Our target was thiol peroxidase from Vibrio cholerae serotype O1: MTVTFQNNPVSISGSFPKVGDRLPSFTLCGADLNDLNNEDFKGKKIVMSIFPSIDTPVCSKSVKVLQNALMTRSDTVLLCVSADLPFAMSRFCTEHAVANVTNASFFREPAFTERFGVNLNEGALRGLAARAVIVADEFGVITHSELVNEITNEPDYDRILMSL

We started from this 86-residue minibinder: SNPLVEIQREYLERARELLAEARAEGHSEADLDRMRRLIRQDEDIYDRAKRVAADDSLSEAEREARLKELFAEMRAVARRVFDIAQ

A model of the two together, with the target as the first chain:
């Protein structure tokens, strides 16, 4: 399967989950370096925003847009997922006044990208995740499933919000 | 096209895909019949959404509000299809 980076094809691997599927199990590294998994969000809606790095302009814009749109939804968690070390993700949040997100890293769980079907498996970006947004309801059922074809494009914020 | 109509079309198509998968996986005829009945409800909801989107007598705000209500109905019905497919 293929996505693009600056209009150049990039191969991805794994099976990207679909609306109606159960959110796959995950183990990710949180900001305090402890593991986060599905049980930590039991009973909450999850907006899982997956991206190559928090240090890219598209990511910084999308995290701020989603954080602002979700900040009054106490039943919803914005889970930001990338290969970045938790330190870099925390620094970004401090620098951009982003307070209402949960940062999660797969730096020590690289199998995450294959399991979620977002593994960039060739070229300069290999090992990073493609850009995607998955929304799961409070029962873990996916209600929005978006693999962004051009990695530098923003996700569809209206569709994300409609799915909550 | 109207994004509130498009997302309903996508939910309907996903429900139809899940029915086809459930058939291929050997789900019981009782389960398949329940999924078919639910999909017919989703088809009716989608037909109503298309009519609302095309209704020039509605203000933009009225149209959006009715489409949001229809999508909430579709989500509730589609969720039952998803649950059977689990």
């Amino acid at each position: 399967m293929t996505v693009t980076f600056q209009n150049n094809p990039v191969s991805i691997s794994g099976s990207f989950p679909k609306v109606g599927d159960r959110l796959p199990s995950f183990t990710l590294c949180g900001a305090d370096l402890n593991d986060l998994n599905n049980e930590d969000f039991k009973g909450k809606k999850i907006v899982m925003s997956i991206f190559p790095s928090i240090d890219t302009p598209v990511c910084s814009k999308s995290v701020k847009v989603l954080q602002n749109a979700l900040m009054t939804r106490s039943d919803t968690v914005l889970l930001c997922v990338s290969a970045d070390l938790p330190f870099a993700m925390s620094r970004f949040c401090t620098e951009h006044a982003v307070a209402n997100v949960t940062n999660a890293s797969f730096f020590r769980e690289p199998a995450f990208t294959e399991r979620f079907g977002v593994n960039l498996n060739e070229g300069a970006l290999r090992g990073l995740a493609a850009r995607a947004v998955i929304v799961a309801d409070e029962f873990g059922v996916i209600t929005h499933s978006e693999l962004v074809n051009e990695i530098t494009n923003e996700p569809d914020y209206d569709r994300i919000l409609m799915s909550l | 096209s109207n994004p509130l109509v498009e997302i309903q079309r996508e939910y309907l198509e996903r429900a139809r895909e899940l029915l086809a998968e459930a058939r291929a996986e050997g789900h019981s005829e009782a389960d398949l019949d329940r999924m078919r009945r639910l999909i017919r409800q989703d088809e009716d909801i989608y037909d109503r959404a298309k009519r609302v989107a095309a209704d020039d007598s509605l203000s933009e705000a009225e149209r959006e509000a009715r489409l949001k209500e229809l999508f909430a109905e579709m989500r509730a019905v589609a969720r039952r299809v998803f649950d059977i497919a689990q």

Every structure and outcome here is a computational prediction, not an assay result.

Let's get our bearings. The site combined a target loop, K18 to R22, a stretch of strand and loop, D137 to T143, and a helix carrying R159, M162 and S163. From the binder's first helix, Y11 lay against target V19, while E10 and R14 formed salt bridges with target R159 and D21. From its third helix, R79 reached target D137, F139 and V141, and F82 rested on target V19 and G20. We'll compare each trial with the parent, the best design up to that point.

## Trial 1: Q8I/R79A/Q86N

Our model suggested that Q8I/R79A/Q86N greatly hindered recognition of the target. In the parent, Q8 had no lasting contact, R79 paired with target D137, and Q86 hydrogen-bonded to target G20 and R22. Shortening the latter two side chains may have cost those interactions, but the variant could not be placed reliably, and we can't blame any single mutation. The starting design stayed as parent.

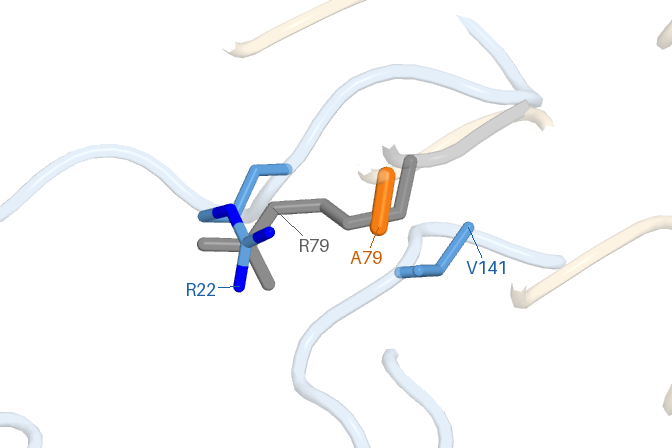
Here is R79A near target R22 and V141, with the old binder laid onto the new pose, the old side chain gray, the new one orange and target residues blue. Dashes in these pictures mark polar contacts in a single prediction; only those that persist from model to model count as bonds in the text.

## Trial 2: F82L

The F82L change was predicted to help binding. Phenylalanine had rested on target V19 and G20; with leucine, the binder shifted, and this position met target D21, R22 and V141. Binder I7, E10 and Y11 gained packing, although some hydrogen bonds to the target backbone disappeared. Perhaps the smaller, branched side chain let the helices settle more comfortably. F82L was carried forward.

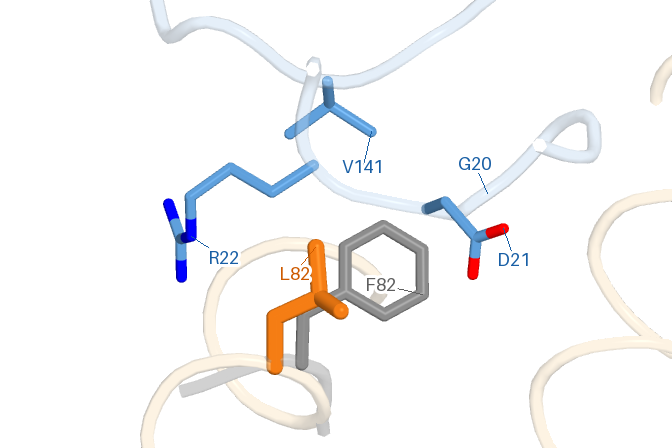
F82L appears with target G20, D21, R22 and V141, the old binder overlaid on the new pose.

## Trial 3: I7R/K68Y/R79V

Once I7R/K68Y/R79V was in the sequence, predicted affinity was far lower. Binder I7 had leaned on target R159 and S163, K68 had grazed the end of the target chain, and R79 had covered target F139 and V141. An arginine at position 7 might repel target R159, but with several mutations and no trustworthy pose, that remains a guess. We kept the parent.

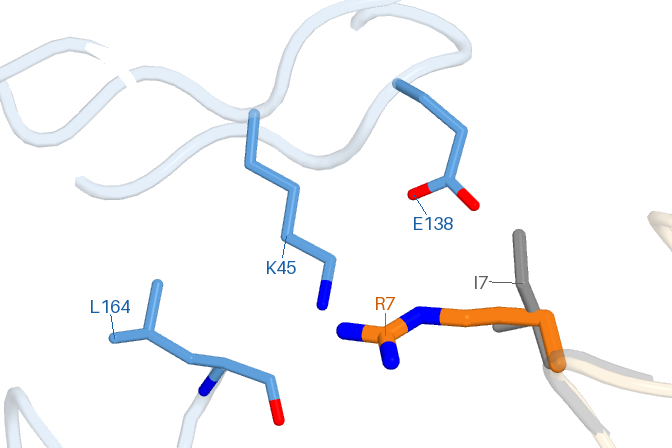
I7R appears with target K45, E138 and L164, the old binder overlaid on the new pose.

## Trial 4: P3S/Q41E/A78Y

Under P3S/Q41E/A78Y, modelled binding was better. Position 3 touched target M162 before and after, and position 41, on the second helix, had no persistent partner either way. On the third helix, A78 had only brushed target V141, whereas tyrosine lay against target G20 and V141 and hydrogen-bonded to the G20 backbone. That offers a plausible explanation, though no variant isolated A78Y. All three mutations went forward.

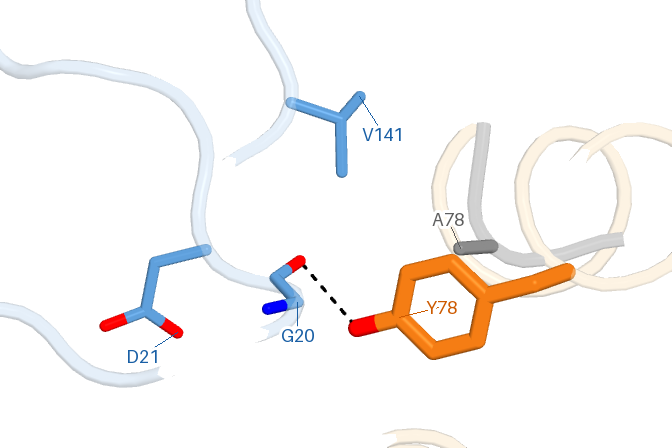
A78Y is shown beside target G20, D21 and V141.

## Trial 5: Y11F

Variant Y11F behaved as an improved binder in the predictions. Removing the hydroxyl cost a hydrogen bond to the backbone of target I142, but the ring kept its place against target V19, G20, V141 and T143. Binder K68 also gained a hydrogen bond to the backbone of target M162. Why might phenylalanine suit this spot? Burying a hydroxyl means stripping away its water, and on this largely nonpolar patch the bond may not have repaid that cost. Y11F joined the parent.

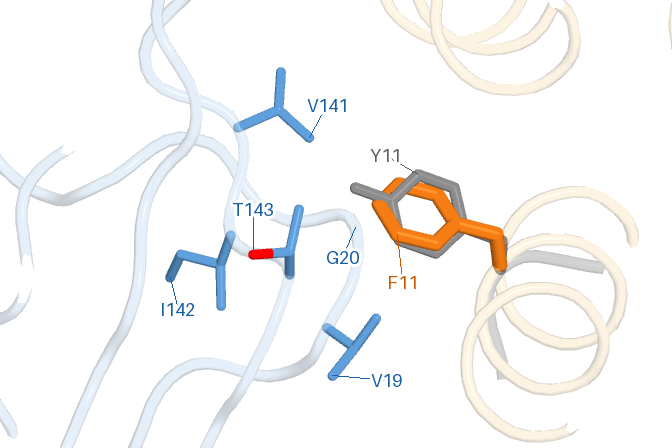
Y11F is shown among target V19, G20, V141, I142 and T143.

## Trial 6: I7L

The I7L variant showed essentially unchanged binding in the model. Isoleucine had contacted R159 and S163 on the target helix; leucine contacted M162 and S163 there. Elsewhere, binder E17 lost its salt bridge with target K18. A similarly sized aliphatic side chain apparently served about as well, and we retained I7.

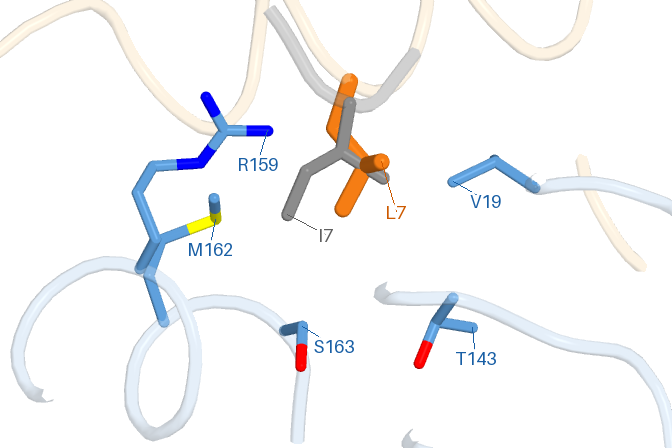
Here is I7L with target V19, T143, R159, M162 and S163.

## Trial 7: M74N

Our model suggested that M74N made little difference to recognition. Neither side chain at this third-helix position held a contact with the target, which may explain the tolerance. Binder Q86 let go of target R22, and binder E17 of target K18, without evident cost. The parent stood.

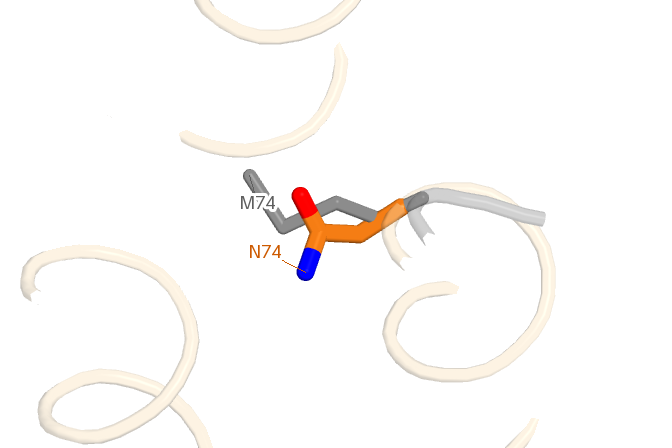
M74N is shown with no target residue close enough to draw.

## Trial 8: S3P

The S3P change, restoring the starting residue, was computed to be roughly neutral for binding. Both residues sat against target M162, and a new salt bridge between binder E6 and target R159 brought no clear gain. Proline is often tolerated at the beginning of a helix, as it seemed to be here. We kept S3.

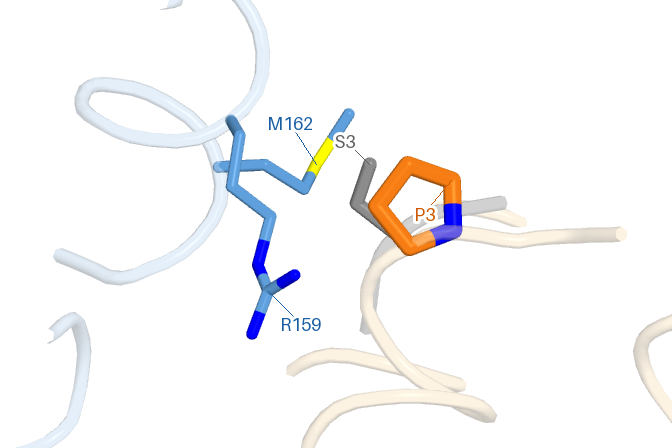
S3P appears beside target R159 and M162.

## Trial 9: D83E

With D83E in the sequence, expected affinity was about the same. Aspartate had formed a salt bridge with target R22, while the longer glutamate made only glancing contact. That suggests this particular charge pair contributed little. D83 remained.

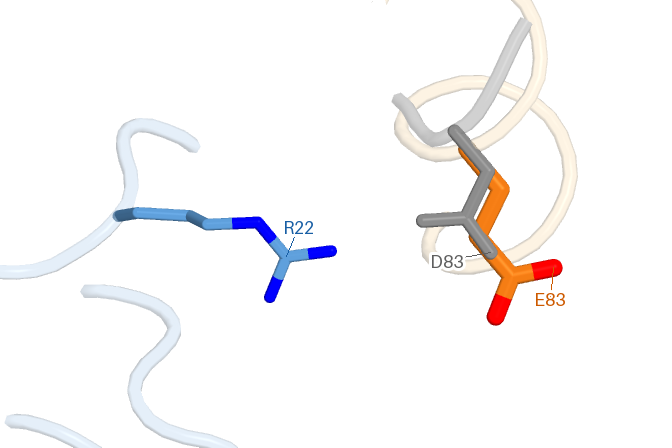
D83E is shown with target R22.

## Trial 10: Y78H

Under Y78H, predicted binding was slightly better. Histidine preserved the packing and backbone hydrogen bond with target G20 but gave up target V141, which binder L82 now contacted. Binder R14 also came against target K18. The smaller ring may have kept the useful bond while leaving its neighbors more room. This modest gain made H78 part of the parent.

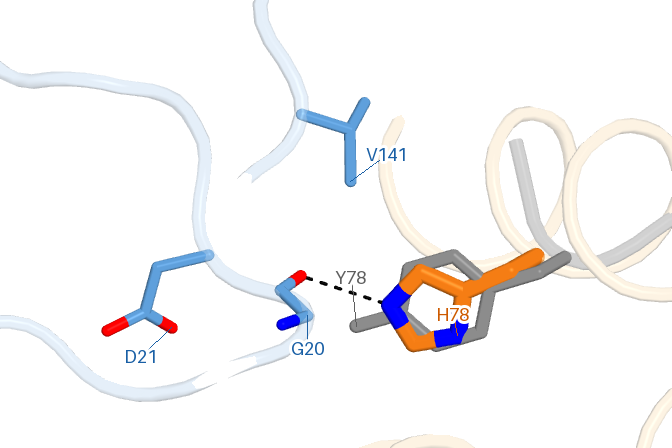
Here is Y78H beside target G20, D21 and V141.

## Trial 11: S3P/A76R/R79A

Variant S3P/A76R/R79A was modelled as roughly equivalent to the parent. Alanine at 79 still touched target F139 but no longer reached V141. Position 76, previously without a regular partner, now laid its arginine against target F139, as did binder R75. P3 added contact with target R159, while binder I7 and E10 lost theirs. Gains and losses may have cancelled, and none of these mutations was kept.

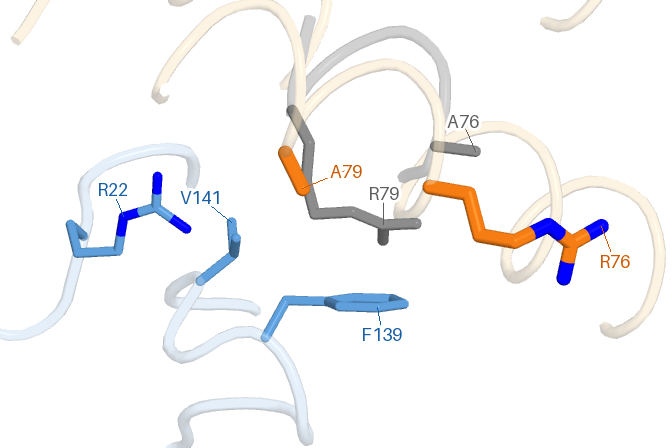
R79A and A76R appear with target R22, F139 and V141.

## Trial 12: R79A

The R79A variant showed reduced binding in the predictions. Again, alanine kept target F139 and lost V141, suggesting that arginine's long side chain supplied useful packing. Now compare the previous trial: the accompanying mutations apparently made up for this loss. A76R is a candidate, given its contact with target F139, but it was never tested alone. R79 stayed.

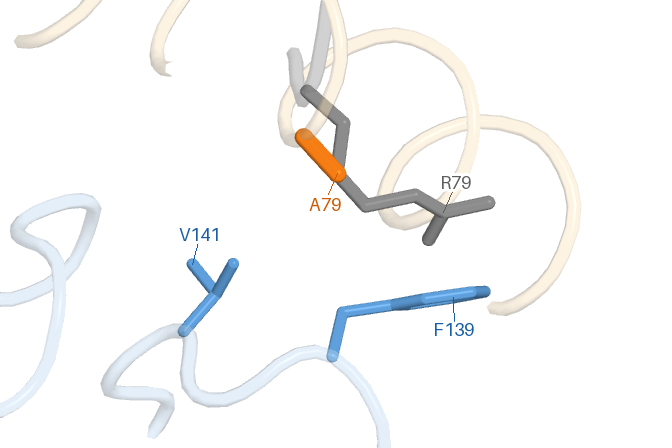
R79A is shown beside target F139 and V141.

## Trial 13: I7Y

Our model suggested that I7Y hindered recognition. Tyrosine left target R159, kept S163, and reached target V19 and H144, hydrogen-bonding to the latter. Meanwhile, binder S3 lost target M162, and binder R75 lost its salt bridge with target E138. Since leucine had been tolerated, the ring's bulk may have unsettled the wider interface. We retained I7.

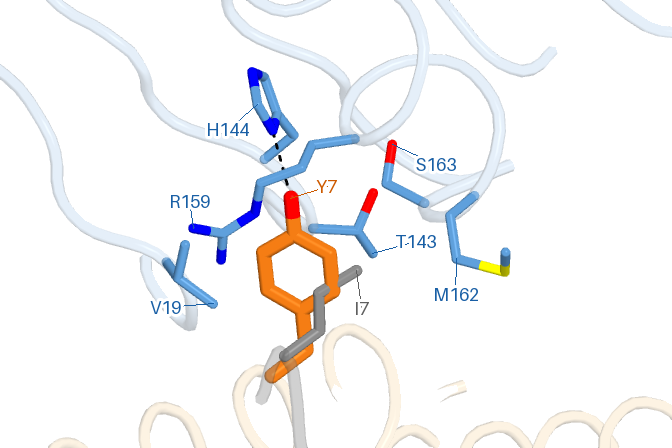
I7Y appears among target V19, T143, H144, R159, M162 and S163.

## Trial 14: L82Y

The L82Y change was predicted to hurt binding. Leucine had contacted target R22 and V141; tyrosine met target D21 and R22 but missed V141, and binder R75 again lost target E138. Recall that phenylalanine had also fared worse than leucine here, so an aromatic ring probably fitted this spot poorly. L82 stayed.

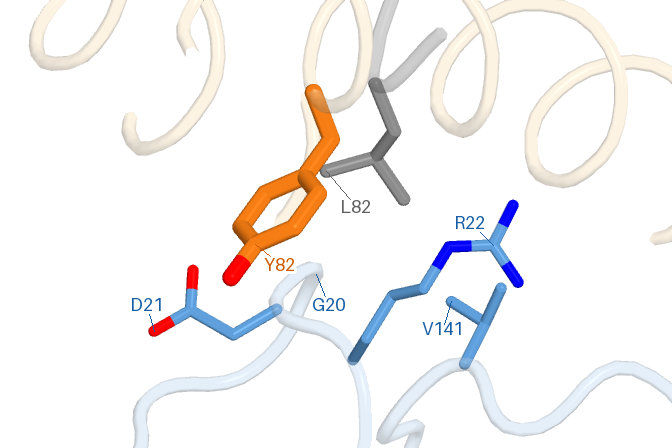
L82Y is shown with target G20, D21, R22 and V141.

## Putting it together

The best design overall came from trial 10. It carried P3S/Y11F/Q41E/A78H/F82L and was predicted to bind far better than the start, with a confidently modelled interface.

Here is its sequence: SNSLVEIQREFLERARELLAEARAEGHSEADLDRMRRLIREDEDIYDRAKRVAADDSLSEAEREARLKELFAEMRAVHRRVLDIAQ

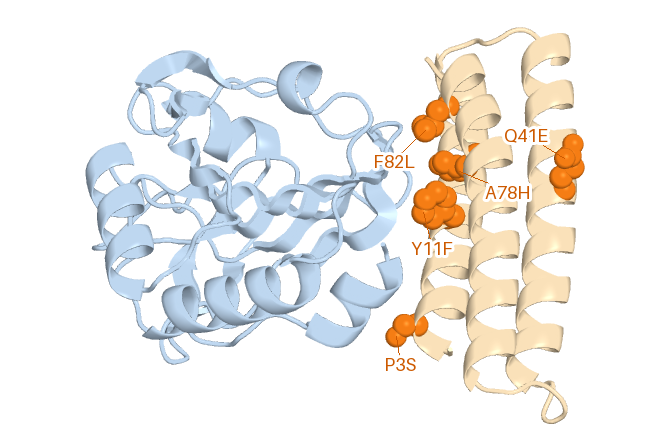
The whole final complex is shown with the target pale blue, the binder pale orange and side chains that differ from the start as orange spheres.

So what did this target want? The predictions favored close, nonpolar packing around target V19, G20, V141 and T143. On the binder, that meant phenylalanine at 11, leucine at 82, and a ring at 78 able to hydrogen-bond to the target G20 backbone, with histidine slightly ahead of tyrosine. They also favored the long arginine at 79 across target F139 and V141, and isoleucine or leucine at 7 against the target helix.

Around that core, binder E10 paired with target R159, R14 with target D21, and R75 with target D137 and E138, although no mutation tested those binder positions. Positions 3, 74 and 83 tolerated the substitutions tried. What the predictions disfavored was tyrosine at 7 or 11, an aromatic ring at 82, and trimming 79 to alanine with nothing to compensate.